Student: The target is NrdH-redoxin from a Thorarchaeota archaeon: MKATVYIAPQCPHAAKLIEFLAANGVEMEKKSILDGDNVVRELFEVSKQRAVPVAVIDGEVFVGFDRRVERRLKRKLEGTGSV

The starting binder is a nanobody, numbered sequentially along its chain: QVQLVESGGGLVQAGGSLRLSCAASGATSNLGRVTWFRQAPGKEREFVAAVWLDTGATTYLPSVKGRFTISRDNAKNTVYLQMSSLKPEDTAVYYCGGDEYIPGGLLLVGAYWGQGTQVTVSS

Modelled complex:
Amino acid sequence: MKATVYIAPQCPHAAKLIEFLAANGVEMEKKSILDGDNVVRELFEVSKQRAVPVAVIDGEVFVGFDRRVERRLKRKLEGTGSV
Amino acid sequence: QVQLVESGGGLVQAGGSLRLSCAASGATSNLGRVTWFRQAPGKEREFVAAVWLDTGATTYLPSVKGRFTISRDNAKNTVYLQMSSLKPEDTAVYYCGGDEYIPGGLLLVGAYWGQGTQVTVSS
């Protein structure tokens, strides 16, 4: 399972999400908003907003990282957990 | 709401130095990161440097690393860009931008912008 993760470099909230995904064996493609305006545009297109972090896994979009998002991610990862 | 006001721009000879200031006022408690950008005539806006206000972590455009230093004065809610060894190619309008922590474990990028300050480096 692979996630696309939109971040700002050294962002504390992004670090928490990245640590969570790594601990659950999720491979990540990280895209930094500092890589150019095209990354910011892509973020807006996929999530309809400009805040980070954002993860996209199997077409499902996870905006931010709080307890609600963590529970959603756990359910998604458990639903695929035999791979 | 946060207001950002840049100052310190001007005309300077190549090899010279300037210090830009980005003064933040208003409800600044959730301001998470301050970034300097620049835009030269006919060019796209370019990232220059950023500082995380809680950790002090910094990031620089490679072409300015070693010449520019970003810093914060907590008592004044002001972020500085110290520019040294200035070159004609550093000529641009310099803008400060602010990113804000919002609920949900999020950073809202580009929440606030200043109006810019002109830096002109003559040969």
């Amino acid at each position: 399972m692979k996630a696309t993760v939109y971040i700002a470099p050294q962002c504390p909230h992004a670090a928490k999400l990245i640590e969570f995904l790594a601990a659950n064996g999720v491979e990540m493609e990280k895209k930094s908003i500092l890589d150019g305006d095209n990354v910011v545009r892509e973020l807006f297109e996929v999530s309809k907003q400009r805040a980070v972090p954002v993860a996209v896994i199997d077409g499902e979009v996870f905006v931010g990282f709080d307890r609600r998002v963590e529970r959603r991610l756990k359910r998604k990862l458990e639903g695929t957990g035999s791979v | 709401q946060v207001q950002l006001v840049e100052s310190g721009g001007g005309l300077v000879q190549a090899g010279g130095s300037l210090r830009l200031s980005c003064a933040a006022s208003g409800a600044t408690s959730n301001l998470g990161r301050v970034t300097w950008f620049r835009q030269a005539p006919g060019k796209e806006r370019e990232f220059v440097a950023a500082v995380w206000l809680d950790t002090g972590a910094t990031t620089y455009l490679p072409s300015v690393k070693g010449r520019f230093t970003i810093s914060r004065d907590n008592a004044k809610n002001t972020v500085y860009l110290q520019m040294s060894s200035l070159k004609p190619e550093d000529t641009a309008v310099y803008y400060c931008g602010g990113d804000e922590y919002i609920p949900g474990g999020l950073l809202l990028v580009g929440a606030y912008w200043g109006q810019g300050t002109q830096v002109t480096v003559s040969s």

Where do they meet?

Tutor: The target offers loops at Ala8 to Cys11, Gln49 to Pro53 and Gly64 to Asp66, strand residue Val63, and helical Pro12, His13, Ile33, Leu34, Asp37 and Val40. The binder mainly uses CDR2 and CDR3. All structures and binding effects here are computed, not measured.

Student: Binder Trp52 in CDR2 hydrogen-bonds to the target's Pro9 backbone and packs against Gln10, Cys11 and Pro12. Leu106 in CDR3 contacts target Ala51, Val52, Val63 and Gly64. What about Trp52 to Met with Leu106 to Phe?

Tutor: That variant is far inferior by the score, with no reliable docking. Methionine lacks tryptophan's broad ring and hydrogen-bond donor, and phenylalanine may fit poorly. Either could be responsible.

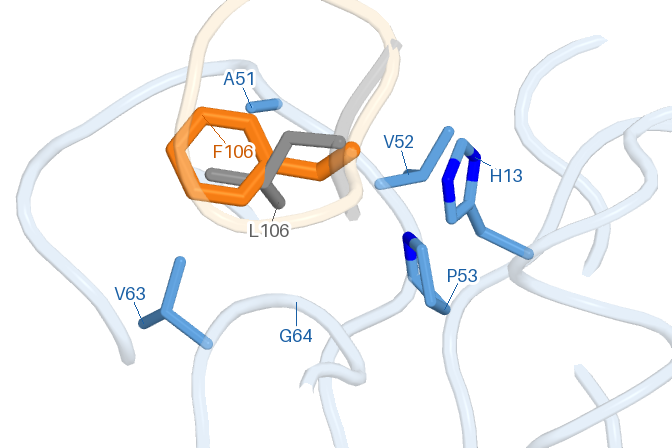
Leu106 to Phe near target Ala51, Val52 and Val63, with the old side chain gray, the new orange and the target blue. These views use one predicted model apiece and draw its polar contacts as dashes; a bond that most other predictions lack is treated as absent in the text.

Student: In CDR3, Tyr101 rests on target His13, while Leu107 packs against target Val52 and pairs with its backbone. How does Tyr101 to Met with Leu107 to Tyr fare?

Tutor: By the score, it is far inferior to the start. No dependable pose emerges, perhaps because tyrosine crowds Val52 or His13 loses its aromatic partner.

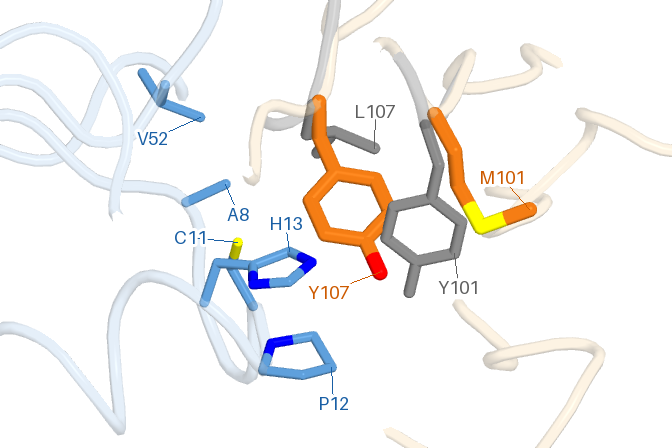
Leu107 to Tyr and Tyr101 to Met, with target Cys11, His13 and Val52.

Student: And Leu106 to Trp, beside target Val63, with Val109 to Met, where CDR3 touches target Ile33?

Tutor: Far inferior by the score, and the placement is uncertain. Both side chains grow, so crowding is plausible.

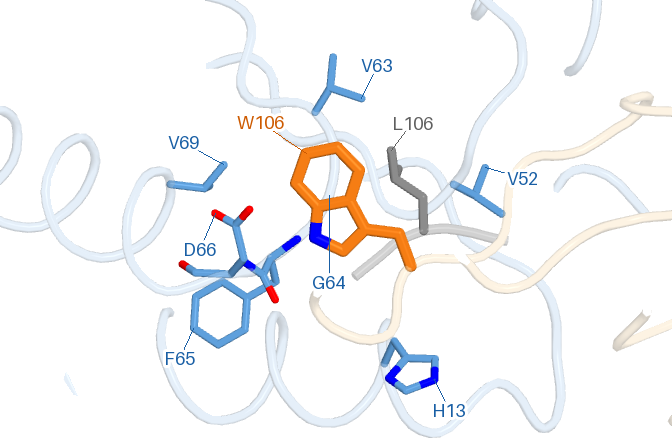
Leu106 to Trp near target Val52, Val63 and Gly64.

Student: Thr59 in CDR2 hydrogen-bonds to target Gln10. Suppose we pair Thr59 to Asn with Leu106 to Arg, on the target's Ala51 and Val63 patch?

Tutor: This variant is superior by the score and becomes the current lead. Asn59 keeps the bond and reaches target Leu34, while Arg106 retains Ala51 and Val63, probably through its hydrocarbon stem. Binder Tyr101 adds Pro12, Val109 adds Val52, and Gly105 bonds to Phe65's backbone. The loop may settle better, though neither change alone gets the credit.

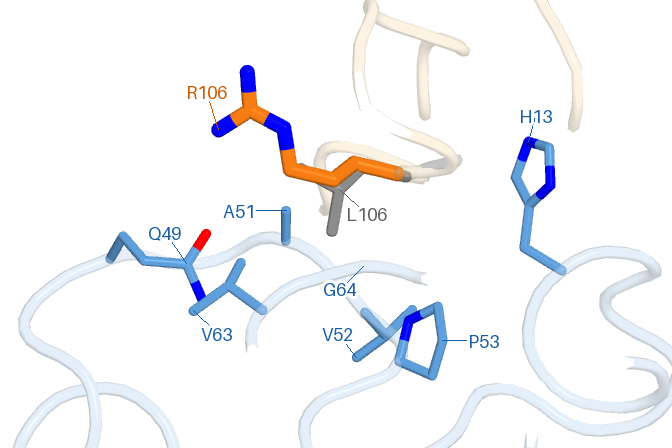
Leu106 to Arg near target Gln49, Ala51 and Val63.

Student: Ala57 in CDR2 only grazes target Gln10. What of Ala57 to Ser, plus Arg106 to Asn at that same patch?

Tutor: The score puts it far below the current lead, with no trustworthy pose. Asparagine may be too short and polar to cover the patch, although serine could contribute.

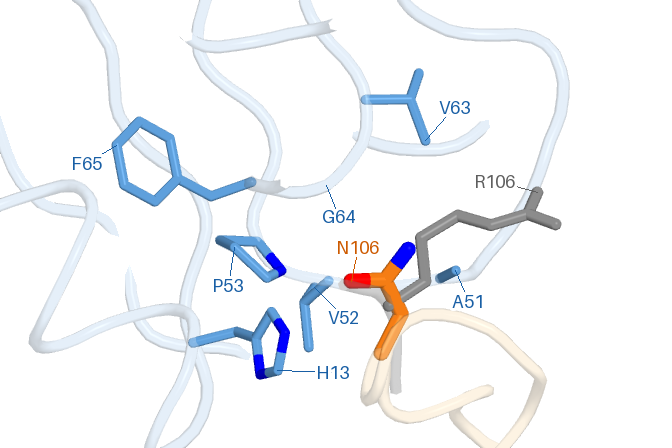
Arg106 to Asn near target Ala51 and Val63.

Student: Gly105 in CDR3 pairs backbones with target Phe65. Val109 does so with target Arg50, and touches Ile33 and Val52. What happens with Gly105 to Asp and Val109 to Pro?

Tutor: The result is inferior by the score. Asp105 touches target His13, Phe65 and Asp66, and Pro109 keeps Ile33, but both backbone pairings disappear. Proline has no amide hydrogen to donate, and aspartate may repel Asp66. A new bond from binder Arg106 to target Gln49 apparently cannot compensate.

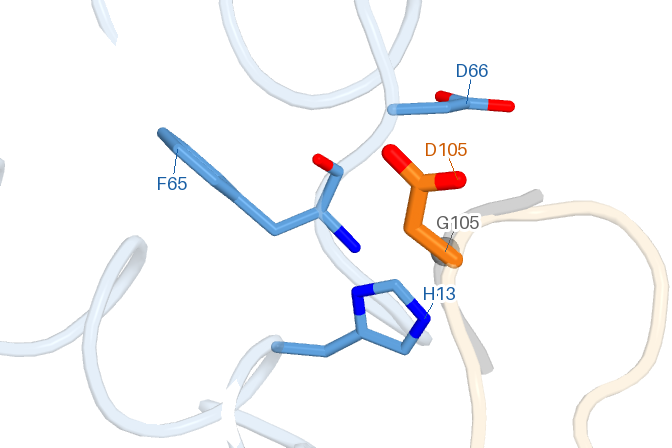
Gly105 to Asp beside target His13, Phe65 and Asp66.

Student: Gly110 in CDR3 bonds to target Arg50 through its backbone. How about Gly110 to Tyr, with Arg106 to Gln over Ala51 and Val63?

Tutor: Superior by the score, so both carry forward in the current lead. Gln106 keeps those contacts, while Tyr110 retains the bond and covers target Ile33 and Val40. Binder framework Arg45 gains a salt bridge to target Asp37, and binder Glu44 no longer sits near that like charge. Added hydrophobic cover and better charge pairing may both help.

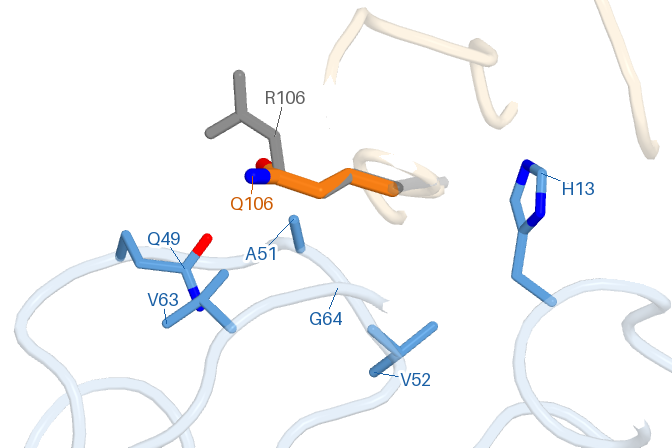
Arg106 to Gln near target Ala51 and Val63.

Student: In CDR3, Gly104 bonds to target Phe65's backbone and Leu108 leans on target Arg50. What do Gly104 to Ser and Leu108 to Ile do?

Tutor: They make a variant far inferior by the score, without a convincing pose. Losing glycine's flexibility, or branching closer to the backbone, might distort the loop.

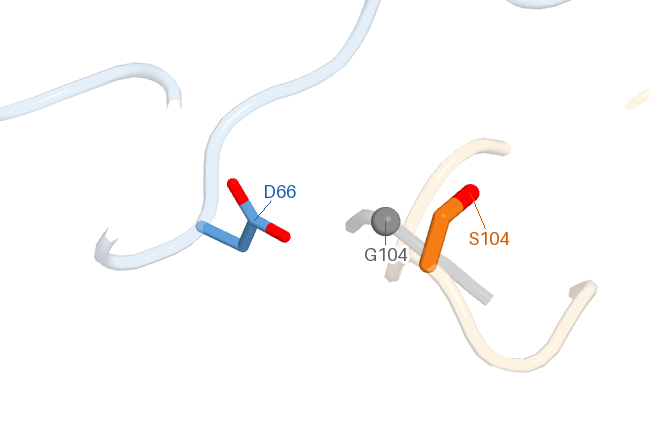
Gly104 to Ser near target Asp66, overlaid on the earlier design's pose.

Student: What about Gly104 to Pro, at that Phe65 bond, with Leu107 to Tyr, where leucine now touches target Cys11 and Val52?

Tutor: By the score it is far inferior, and the docking is unresolved. Proline restricts the backbone, and tyrosine may overfill leucine's space.

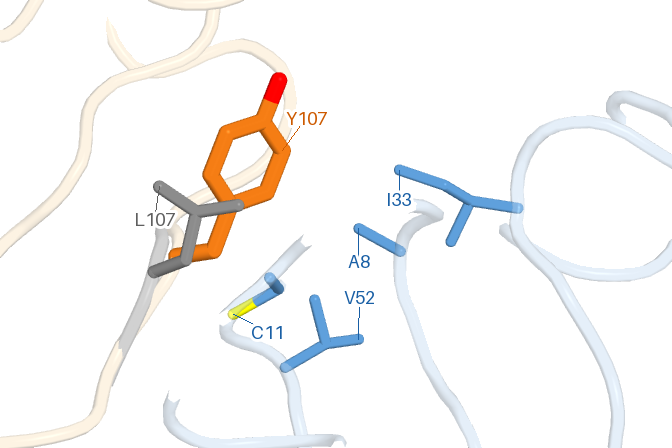
Leu107 to Tyr among target Ala8, Cys11, Ile33 and Val52.

Student: Take Gln106 to Trp, over target Ala51 and Val63, with Leu107 to Asn, against Cys11 and Val52.

Tutor: That pair is far inferior by the score and yields no reliable complex. A rigid ring may not suit 106, while asparagine puts a polar amide against a greasy surface.

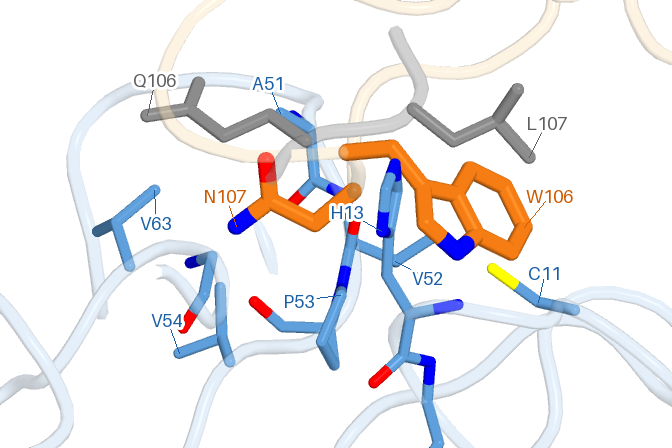
Gln106 to Trp and Leu107 to Asn near target Cys11, Val52 and Val63, overlaid on the earlier pose.

Student: Both CDR3 glycines at 104 and 105 bond to target Phe65's backbone. And if we make Gly104 to Arg and Gly105 to Thr?

Tutor: The variant is far inferior by the score, with no credible placement. This turn may need backbone angles or clearance that glycine best provides.

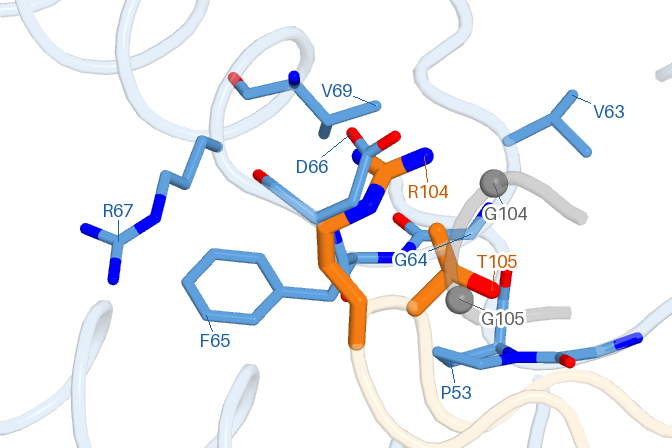
Gly104 to Arg and Gly105 to Thr near target Phe65 and Asp66, overlaid on the earlier pose.

Student: Val109 contacts target Ile33, Arg50 and Val52, and Tyr110 covers Ile33 and Val40. How does Val109 to Phe with Tyr110 to Gly compare?

Tutor: It is inferior to the current lead by the score. Phe109 takes over Ile33 and Val40, and the backbone bonds to Arg50 survive, but valine's packing on Arg50 and Val52 goes. One ring seemingly cannot replace both side chains.

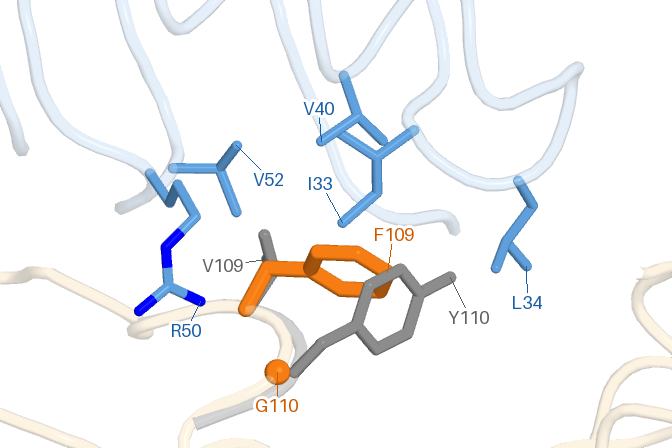
Val109 to Phe and Tyr110 to Gly near target Ile33, Val40 and Val52.

Student: At those same contacts, what about Val109 to Lys and Tyr110 to Gln?

Tutor: Far inferior, by the score, with no dependable pose. Lysine may bring charge into a hydrophobic spot near target Arg50, and glutamine offers less cover than tyrosine.

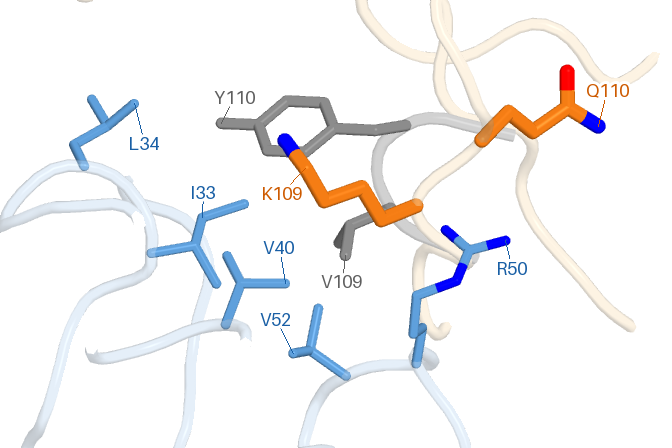
Val109 to Lys and Tyr110 to Gln near target Ile33 and Arg50, overlaid on the earlier pose.

Student: Binder Arg33 in CDR1 brushes target Ala8, Ile33 and Leu34. What comes of Arg33 to Met with Gln106 to Arg, over Ala51 and Val63?

Tutor: The variant is superior by the score and takes over as the current lead. Both positions keep their contacts. Binder Thr58 gains a backbone bond to target Gln10, while Gly104 loses its bond to Phe65. Methionine may suit its nonpolar neighbors better, but the contacts don't clearly explain the gain.

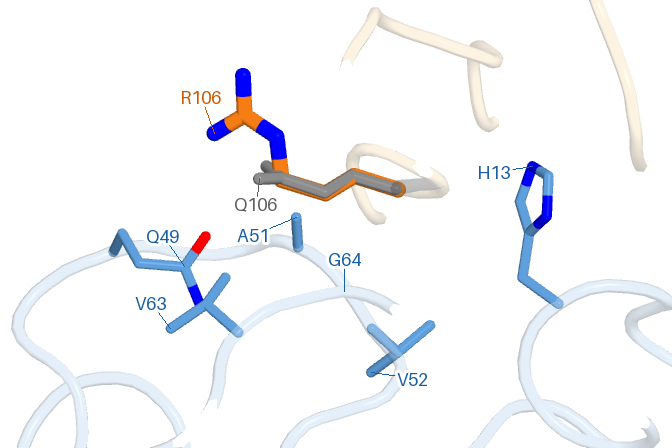
Gln106 to Arg near target Ala51 and Val63.

Student: And Arg106 to Gln on that patch, with Tyr110 to Arg, where the ring covers target Ile33 and Val40?

Tutor: They are about level by the score, so the current lead stays. Gln106 holds the same contacts. Arg110 touches Val40, bonds to Ile33's backbone and Arg50, and forms a salt bridge with target Asp37. Those polar gains may be offset as binder Trp52 loses Pro12 and Leu107 loses Cys11.

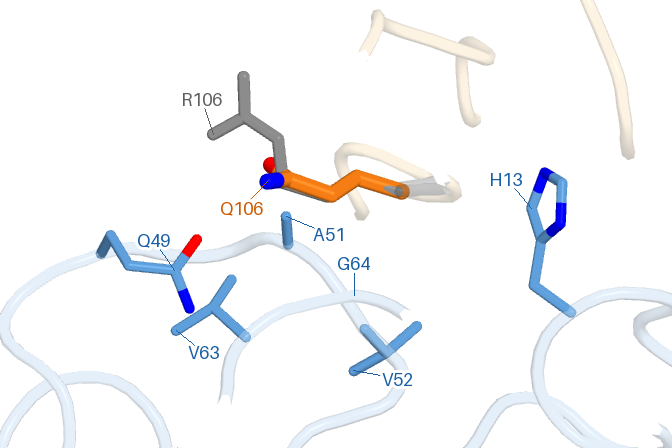
Arg106 to Gln beside target Ala51 and Val63.

Student: Asn59 now packs against target Leu34, and Tyr101 against Pro12 and His13. What about Asn59 to Lys with Tyr101 to Thr?

Tutor: The score rates it far inferior. Lys59 touches target Pro9 instead, Thr101 makes no lasting contact, and binder Thr58 loses its Gln10 bond. Threonine is probably too short to reach the helix, though lysine may share the blame.

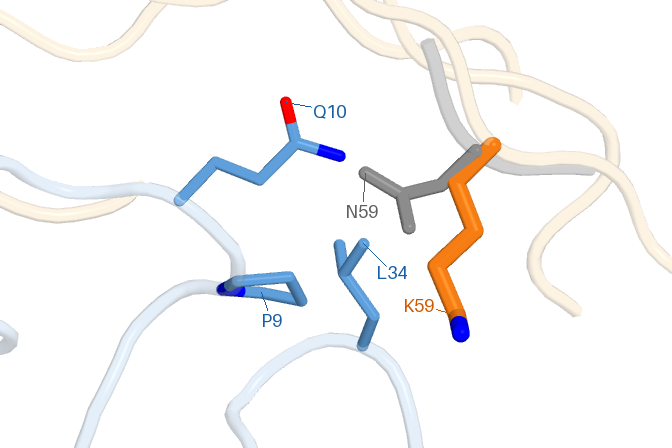
Asn59 to Lys near target Pro9, Gln10 and Leu34.

Student: Binder Met33 skims target Ala8, Ile33 and Leu34, and Leu107 sits against Cys11 and Val52. How do Met33 to Leu and Leu107 to His fare?

Tutor: Together they are far inferior by the score. Leu33 no longer brushes target Ile33. His107 keeps its packing and backbone bond with Val52 but loses Cys11, and contacts with target Pro12 and Val63 go too. A polar ring probably fits here less well than leucine.

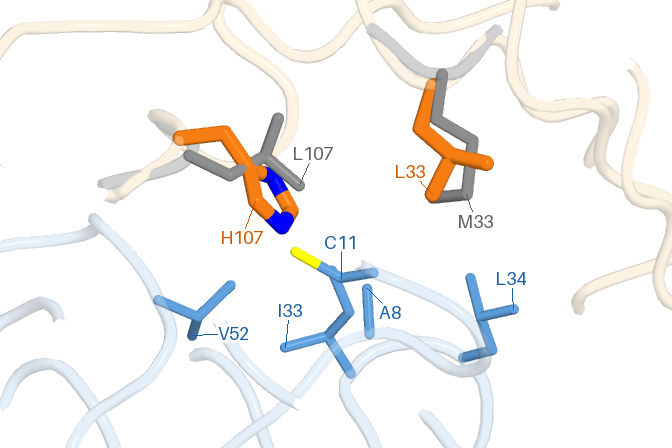
Leu107 to His and Met33 to Leu near target Ala8, Cys11 and Val52.

Student: Which design is best overall?

Tutor: The one carrying Arg33 to Met, Thr59 to Asn, Leu106 to Arg and Gly110 to Tyr. It is far superior to the start by the score, with a confidently predicted interface: QVQLVESGGGLVQAGGSLRLSCAASGATSNLGMVTWFRQAPGKEREFVAAVWLDTGATNYLPSVKGRFTISRDNAKNTVYLQMSSLKPEDTAVYYCGGDEYIPGGRLLVYAYWGQGTQVTVSS

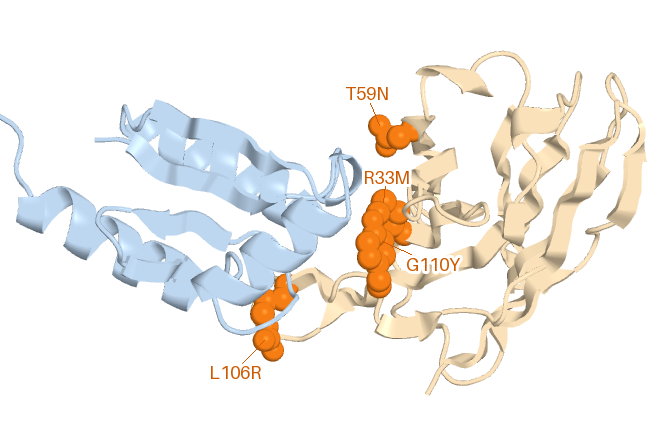
The final complex, with the target pale blue, the binder pale orange and side chains differing from the start as orange spheres.

Student: So what does this target want from a binder?

Tutor: The predictions favor a CDR3 that pairs backbones with the target, through binder Gly105 to Phe65, Leu107 to Val52 and Val109 to Arg50. They favor glycines at 104 and 105, and medium-sized aliphatic side chains at 107 to 109. Position 106 suits a long, flexible arginine or glutamine over target Ala51 and Val63. Position 110 suits tyrosine on target Ile33 and Val40, or arginine reaching Asp37.

Around that core, the favored binder keeps aromatic Trp52 and Tyr101 against the target's Pro9 to His13 stretch, Phe47 and Asn59 on Leu34, Arg45 opposite Asp37, and methionine at its own position 33.

The predictions disfavor rings or asparagine at 106 and 107, replacing either glycine, and proline, lysine or bulkier residues at 109. Since every variant pairs two changes, each preference remains an inference.